# Tuning a nanobody against a Nocardia DUF3558 protein

The target is a DUF3558 domain-containing protein from Nocardia, possibly just one domain of it. The site is a face of β-strands bordered by loops and short helical stretches, mixing charged, polar and hydrophobic side chains.

Target sequence: MFDPCTWIDDATLSKLGYAPESRARSLADIHGEYTFLSCEYKSPDSVYSLNIMSGNRTMAEGRAKFTSDGDQIQDTTIDGRQAMIVREKAGDFCSVVVQDKVGYIDFDRSIASFLITSGPVPERCSGIVDLVKEILPRVGNN

Starting nanobody (VHH): QVQLVESGGGLVQAEGSLRLSCLVSGDNVDLFNMGWYRQAPGKQREFVARIRNGGFIFYADSVRGRFTISKDNSKKTLYLQMGSLQPEDTAVYYCRLEPGDDYWGQGTQVTVSS

Backbone model:
Amino acid sequence: MFDPCTWIDDATLSKLGYAPESRARSLADIHGEYTFLSCEYKSPDSVYSLNIMSGNRTMAEGRAKFTSDGDQIQDTTIDGRQAMIVREKAGDFCSVVVQDKVGYIDFDRSIASFLITSGPVPERCSGIVDLVKEILPRVGNN
Amino acid sequence: QVQLVESGGGLVQAEGSLRLSCLVSGDNVDLFNMGWYRQAPGKQREFVARIRNGGFIFYADSVRGRFTISKDNSKKTLYLQMGSLQPEDTAVYYCRLEPGDDYWGQGTQVTVSS
Repeated sequence: MFDPCTWIDDATLSKLGYAPESRARSLADIHGEYTFLSCEYKSPDSVYSLNIMSGNRTMAEGRAKFTSDGDQIQDTTIDGRQAMIVREKAGDFCSVVVQDKVGYIDFDRSIASFLITSGPVPERCSGIVDLVKEILPRVGNN
Repeated sequence: QVQLVESGGGLVQAEGSLRLSCLVSGDNVDLFNMGWYRQAPGKQREFVARIRNGGFIFYADSVRGRFTISKDNSKKTLYLQMGSLQPEDTAVYYCRLEPGDDYWGQGTQVTVSS
């Protein structure tokens, strides 16, 4: 299973605008229906927060959850993987969910719009697919 | 096993206040990405407030400025401070814990009389 806290090198995180020193496990070891590994990163100015979660929930199970939550789902393919771009009906974050061997990986980015004091707030999914493409080589083959 | 138990609901007059609590029980649980949702009779469940990963806080437009979400990790408790309550805030309020598995509480009734 891909571990988002230990499989992504510091240089890649810095290139993407995230501080490697902000790395933190973002899910306790809870024995539930699924197994997950989750890690949070922040930009140095704290405008962006990226949470990456790897687990054994299938793409179909993930879709059912997002549909039940009323989220907007856009189907796509990223670097040959089945993927979904997910926008919560109310909120200013974006999730990109990509298929992996045992389930899926969720790249969830939040933008602290209240910290943006000049210029327009970026669209919540702007640039996230390119970010995902940069990280996917660290995940390995599907 | 994780359980979420809401408390603090009740009957309150319009313009009143209530504080809801959601106690999280289970081994080694940190309060990641938790929130409050509500369901009024005959309506769909709707989002109220959420603390996301990174500490980012989001509110539904209908409660912004009146409700405050907070948490106390040492007590494993999520709070919703509700002020300036109106009859349209009447609902069963649920707490929710994610990411990963999706946990919901059983809910607590809030009734706001005019």

Residues are numbered sequentially along each chain, not by an antibody scheme. Every structure and effect on binding here is computed rather than measured. Each step makes substitutions in the binder and compares the result with the parent, the best design so far.

## Step 1

Q: Is N53Q/D101E/Y103H likely to make the binder stickier toward the target?

A: No, likely less sticky, so the parent stays. In CDR2, N53 hydrogen-bonds to target N51. In CDR3, D101 hydrogen-bonds to the backbone of target E33 and Y34, and Y103 packs on target I30. Longer side chains at 53 and 101 may overshoot their partners, but the variant's pose is too uncertain to tell.

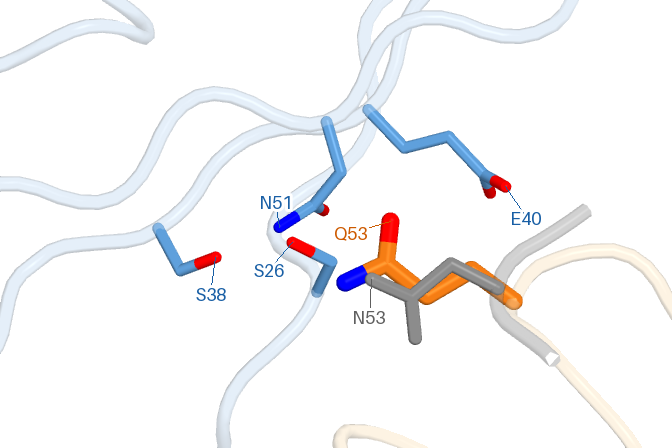
N53Q laid onto the parent's pose near target S26, E40 and N51, with the old side chain gray, the new one orange and target residues blue. In every panel, a dashed line is a polar contact in that particular model; a bond that most other predictions lack is treated as absent in the text.

## Step 2

Q: Would N28L/G54K/F56W likely compromise the binder's hold on the target?

A: Yes, likely compromising it. N28 in CDR1 only grazes the target. In CDR2, the G54 backbone hydrogen-bonds to target E40 and K42, and F56 rests on target S49, S110 and A112. Lysine may be repelled by K42, though no reliable pose emerges to check this. The parent is kept.

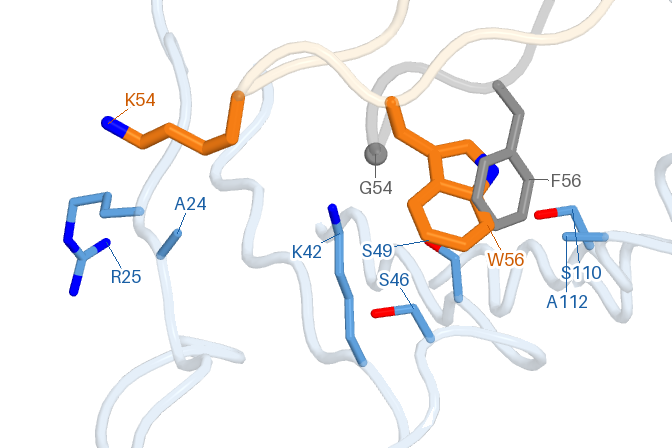
F56W and G54K near target K42, S49, S110 and A112.

## Step 3

Q: Is G54V/G100N/D101T predicted to render the binder less effective at binding?

A: Yes, much less effective, and it is dropped. Both glycines bond through their backbones, G54 to target E40 and K42, and G100 in CDR3 to target R57. Adding side chains could restrict these loops just as D101's bonding is altered, but the model cannot place the variant with confidence.

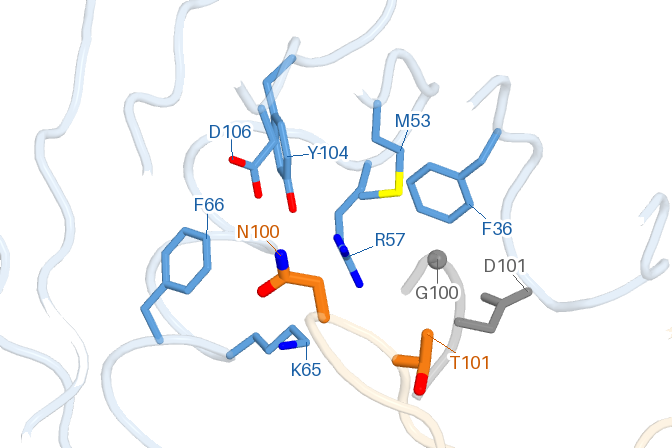
G100N and D101T laid onto the parent's pose near target F36, M53 and R57.

## Step 4

Q: What is the predicted effect of F32I/R52L/I57T on binding?

A: Unfavourable: modelled binding suffers, and the parent remains. F32 in CDR1 lies against target S26, L27 and A28. In CDR2, R52 packs on target F93 and forms a salt bridge with target D108, while I57 has no steady partner. The variant gives up a ring and a charge, but its uncertain pose leaves the cause open.

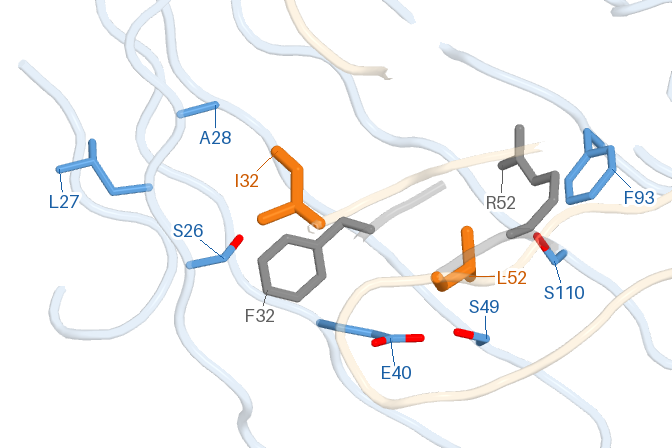
F32I and R52L near target L27, A28, E40 and F93.

## Step 5

Q: Is binding expected to get worse or better with R50K/R52K/F56Y?

A: Most likely neither, so the parent stays. In CDR2, the lysines preserve the arginines' salt bridges, 50 with target E88 and 52 with target D108, although 50 stops touching target F93. Y56 trades packing on target S110 for a hydrogen bond to the target S46 backbone. Conserving both charges and the ring plausibly explains the tie.

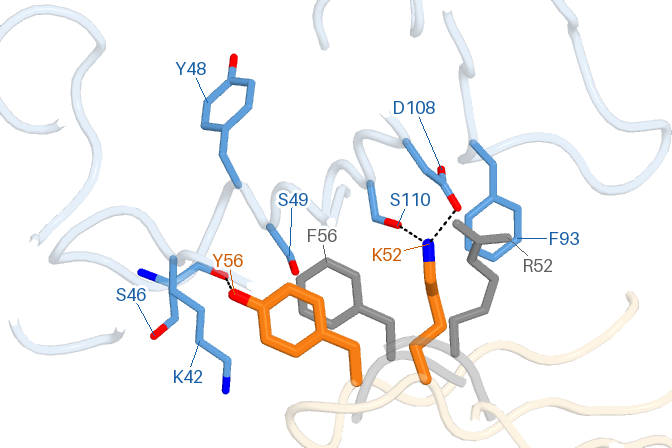
F56Y and R52K near target S46, S49, F93 and D108.

## Step 6

Q: Would R96E/G100K/D101N be expected to weaken or strengthen the binder's grip?

A: It likely weakens it greatly, and is discarded. R96 in CDR3 pairs with target D69, despite lying near target K65. Glutamate there could repel D69, and lysine at 100 could repel target R57, while N101 removes a negative charge. These remain guesses, as the binder finds no dependable position.

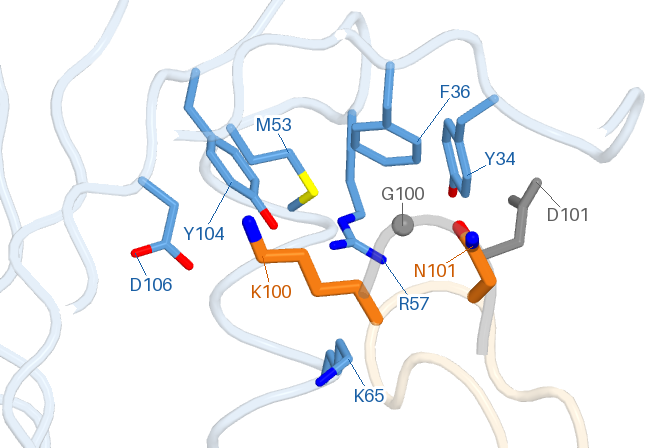
G100K and D101N laid onto the parent's pose near target F36, R57 and K65.

## Step 7

Q: Is R96T/G100A/D101L likely to make the binder stickier?

A: No, likely far less sticky, and the parent stands. Threonine cannot form R96's salt bridge with target D69, and leucine's side chain cannot hydrogen-bond to the target backbone. No trustworthy pose results. As in steps 3 and 6, G100 and D101 change together, so their effects cannot be separated.

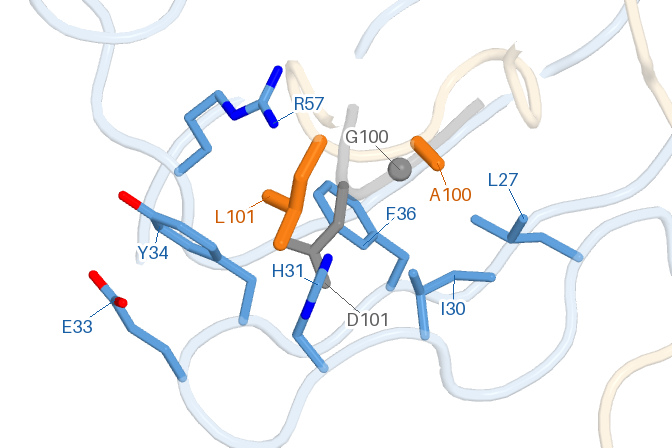
D101L and G100A near target I30, E33, Y34 and R57.

## Step 8

Q: Would N33I/G54S/D102S likely compromise the binder's hold?

A: Unlikely; the hold would probably tighten greatly, and this becomes the parent. In CDR3, D102 sits near target D69, an acid beside an acid, whereas S102 hydrogen-bonds to it. S54 packs on and hydrogen-bonds to target E40, where glycine offered only backbone. In CDR1, N33 has no steady contact and I33 just brushes target N51.

The pose also shifts: framework Y37 and F47 gain hydrogen bonds to target E88 and A90 respectively, while R50 loses its bridge to target E88. Relieving charge repulsion probably helps, but no substitution can take sole credit.

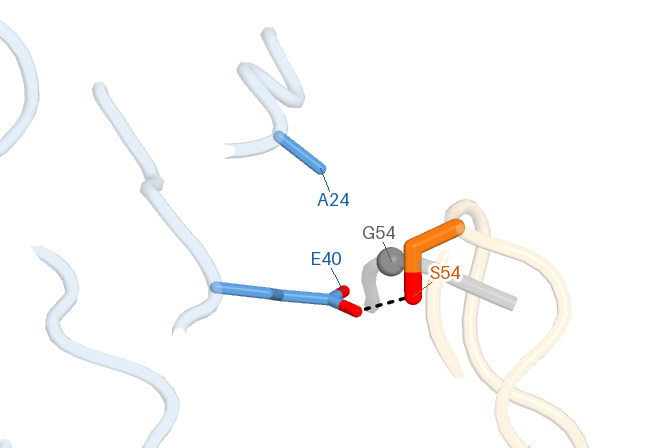
G54S near target A24 and E40, with the old binder laid onto the new pose.

## Step 9

Q: Is F32V/I33V/Y103R predicted to render the binder less effective?

A: Yes, far less effective, so the parent is retained. V32 touches target S38 instead of L27 and A28, and V33, like isoleucine, only skims target N51. Y103 packs on target I30 and hydrogen-bonds to target H31, but arginine holds neither. Nearby, R96, D101 and S102 lose their links to target E88, R57 and D69, suggesting that CDR3 is unsettled.

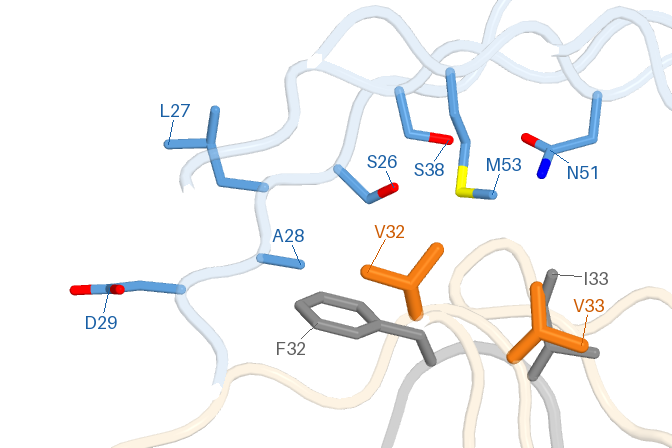
F32V and I33V near target L27, A28, S38 and N51.

## Step 10

Q: How would you characterise the computed effect of N53S/F58V/Y103R?

A: Unfavourable: predicted binding suffers, and the variant is set aside. In CDR2, S53 still bonds to target S26, now through that residue's backbone, and V58 touches target F93 rather than S49 and S110. R103 again finds no steady partner, hinting that tyrosine's ring suits hydrophobic target I30 better than a flexible charge does.

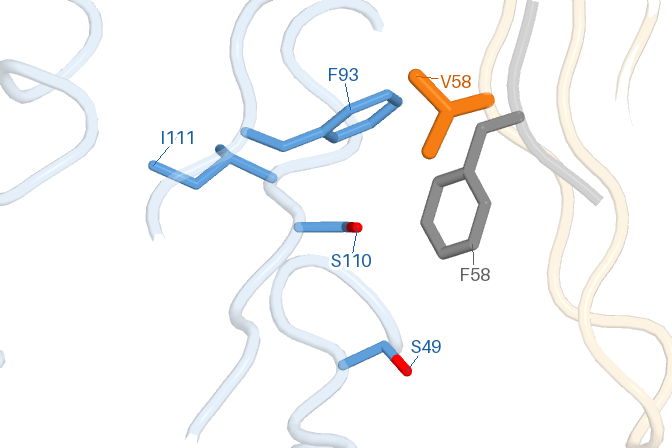
F58V near target S49, F93, S110 and I111.

## Step 11

Q: Can you tell me whether modelled binding gets worse or better with N53W/G100D/S102N?

A: Much worse, most likely, leaving the parent in place. N53 and S102 hydrogen-bond to target S26 and D69, while G100 lightly touches target F36, M53, R57 and K65. All three replacements are larger, so crowding is plausible, but there is no credible pose to confirm it.

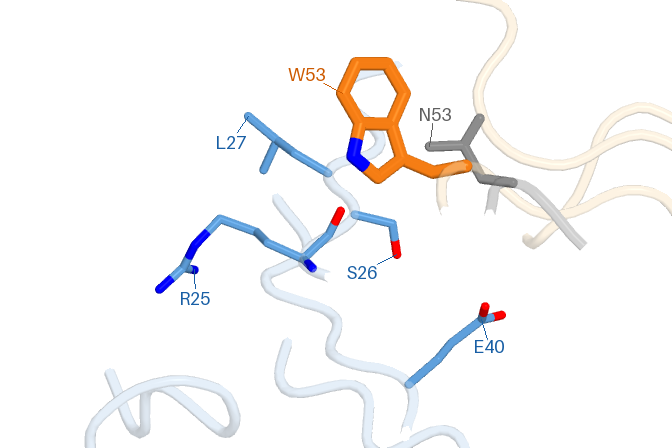
N53W near target R25, S26, L27 and E40.

## Step 12

Q: Does the model suggest that R52M/N53K/F56L weakens or strengthens the grip?

A: Neither; the predicted grip is essentially unchanged, as is the parent. M52 keeps packing on target E40 but gives up the bridge to target D108. K53 exchanges a bond to target S26 for a backbone bond to target E40, and L56 keeps target K42 but leaves S49. The charge at 52 may be dispensable in this pose.

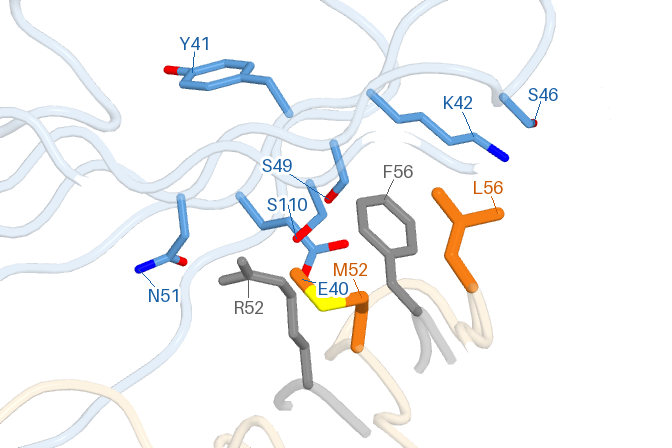
R52M and F56L near target E40, K42, S49 and N51.

## Step 13

Q: Is D27S/F56Y/D101N likely to make the binder stickier?

A: No, likely less sticky, so it is not kept. In CDR1, S27 loses aspartate's faint contact with target I30 and H31. Y56 leaves target K42 and again bonds to the target S46 backbone. N101 reduces the salt bridge with target R57 to a hydrogen bond, a plausible cost given that Y56 was tolerated in step 5.

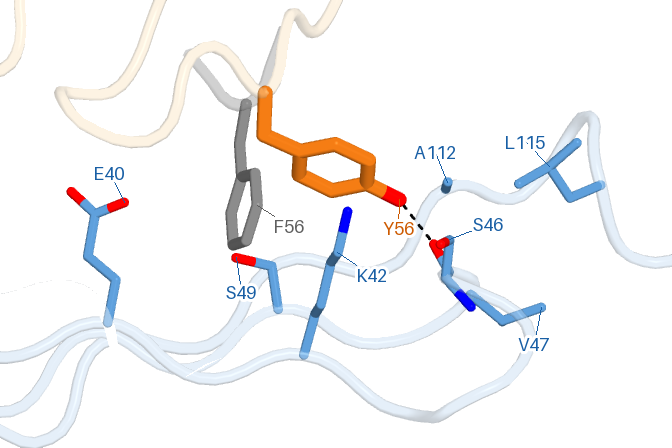
F56Y near target K42, S46, S49 and A112.

## Step 14

Q: Would F32P/F56I/E98K likely compromise the binder's hold?

A: Unlikely; the hold would probably tighten, making this the new parent. In CDR3, E98 pairs with target K65, whereas K98 bridges target D106 and D108 and hydrogen-bonds to target S95. Lysine seems well matched to this acidic patch. P32 gives up packing on target L27 and A28, but binder N28 and D30 gain backbone bonds to target D29 and L27, perhaps because proline reshapes CDR1. I56 packs on target K42 and S46. The credit belongs to the set.

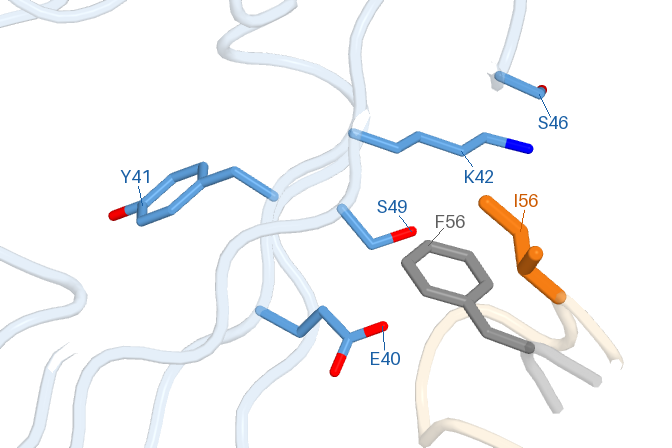
F56I near target E40, K42, S46 and S49.

## Step 15

Q: Is K98D/P99L/G100L predicted to render the binder less effective?

A: Yes, much less effective, and the parent stays. D98 abandons target S95, D106 and D108 for target K65. In the same loop, L99 adds target I30 to proline's contact with target F36, and L100 packs on target F36, M53 and R57. The extra hydrophobic contact apparently cannot offset losing the lysine's partners and the new CDR1 backbone bonds.

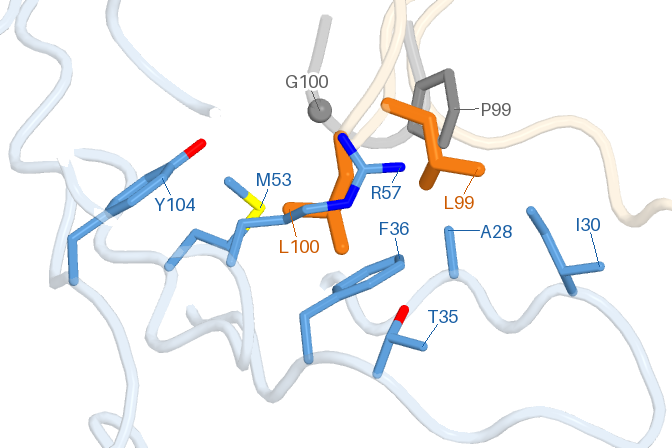
G100L and P99L near target I30, F36, M53 and R57, with the old binder laid onto the new pose.

## Step 16

Q: What is the predicted effect of R52L/I56F/F58S on binding?

A: Favourable: modelled binding improves, and this becomes the parent. L52 keeps packing on target E40 but sheds arginine's bridges to target E40 and D108. S58 retains only target F93, vacating S110, I111 and A112. The restored F56 now covers those residues along with target V47, Y48 and S49, so its smaller neighbours may be making room for the ring. R52L also appeared in the unfavourable step 4, showing why a set's outcome cannot be assigned to each member.

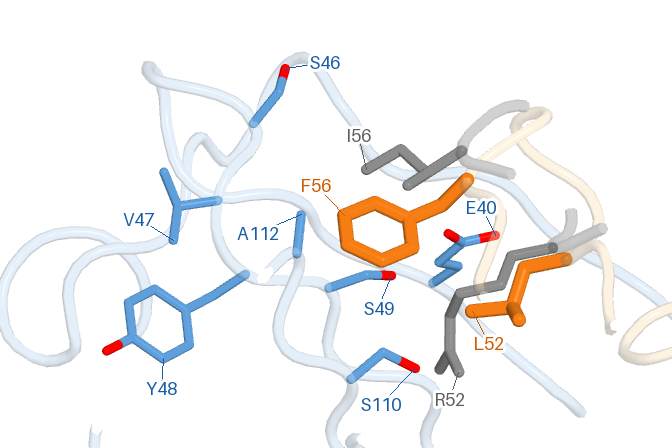
I56F and R52L near target E40, V47, Y48, S49 and A112.

## Step 17

Q: Is binding expected to get worse or better with D27Y/R50Y/F56K?

A: Far worse, most likely, so the parent remains. D27 bonds to the target H31 backbone, R50 bridges target D108 and bonds to target S110, and F56 lies on a partly hydrophobic patch. Tyrosines lack the charges at 27 and 50, and lysine probably suits that patch poorly, though the variant's placement is too doubtful to say.

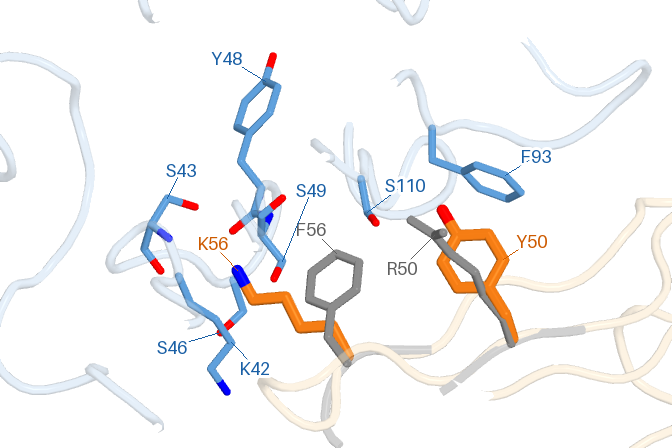
F56K and R50Y laid onto the parent's pose near target Y48, S49, F93 and S110.

## Step 18

Q: Would D30S/S54H/S58P be expected to weaken or strengthen the grip?

A: It likely weakens it, and the parent is kept. S30 in CDR1 preserves the contacts with target S26 and L27, and P58 still touches target F93. H54 loses serine's side-chain bond to target E40 but reaches target Y41 and S49. Binder N28 and N53 lose their bonds to target D29 and S26. With gains as well as losses, the contacts do not clearly explain the decline.

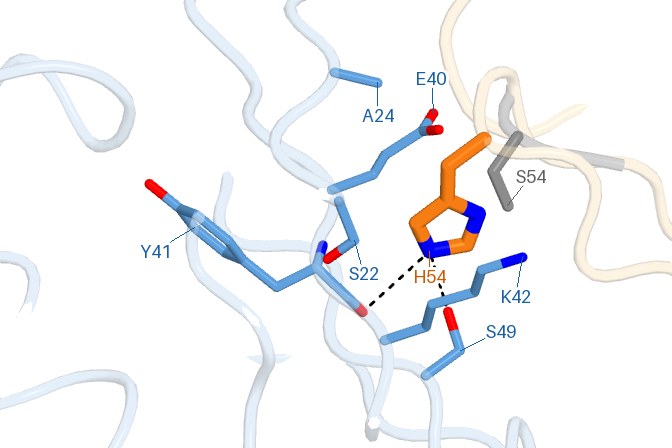
S54H near target E40, Y41, K42 and S49.

## The final design

The best design comes from step 16 and is predicted to bind far better than the start, with a confidently modelled interface. It carries F32P/N33I/R52L/G54S/F58S/E98K/D102S, and position 56 is back to phenylalanine.

Final sequence: QVQLVESGGGLVQAEGSLRLSCLVSGDNVDLPIMGWYRQAPGKQREFVARILNSGFISYADSVRGRFTISKDNSKKTLYLQMGSLQPEDTAVYYCRLKPGDSYWGQGTQVTVSS

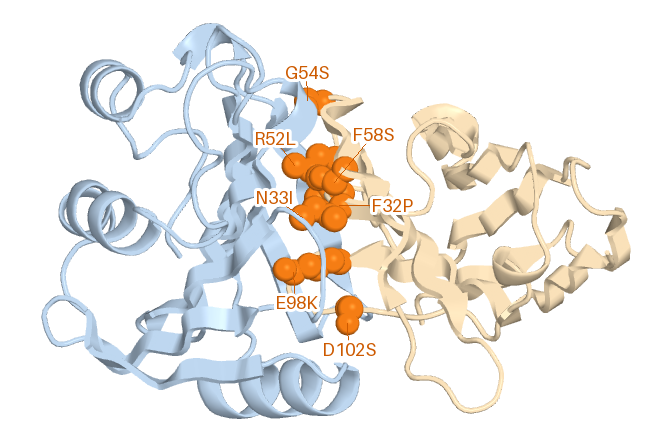
The final complex, with the target pale blue, the binder pale orange and side chains that differ from the start shown as orange spheres.

## What this target wants

Because substitutions came in sets, these preferences are inferences. The predictions favour matched charges: binder K98 at target D106 and D108, R50 at target D108, R96 at target D69 and E88, and D101 at target R57. They also favour small hydrogen-bonding side chains, with binder S54 at target E40 and S102 at target D69.

For packing, they favour binder F56 across target V47 to S49 and S110 to A112, flanked by the smaller L52 and S58. Binder I33 rests on target N51 and M53, P99 on target F36 and Y103 on target I30. A CDR1 containing P32 pairs its backbone with target L27 and D29.

The predictions argue against an acid at binder 102 or 98, arginine at 103 and lysine at 54 or 56. Glycine looks safest at 100, since every set replacing it is predicted to bind far worse. Added bulk and extra contacts do not by themselves bring better predicted binding.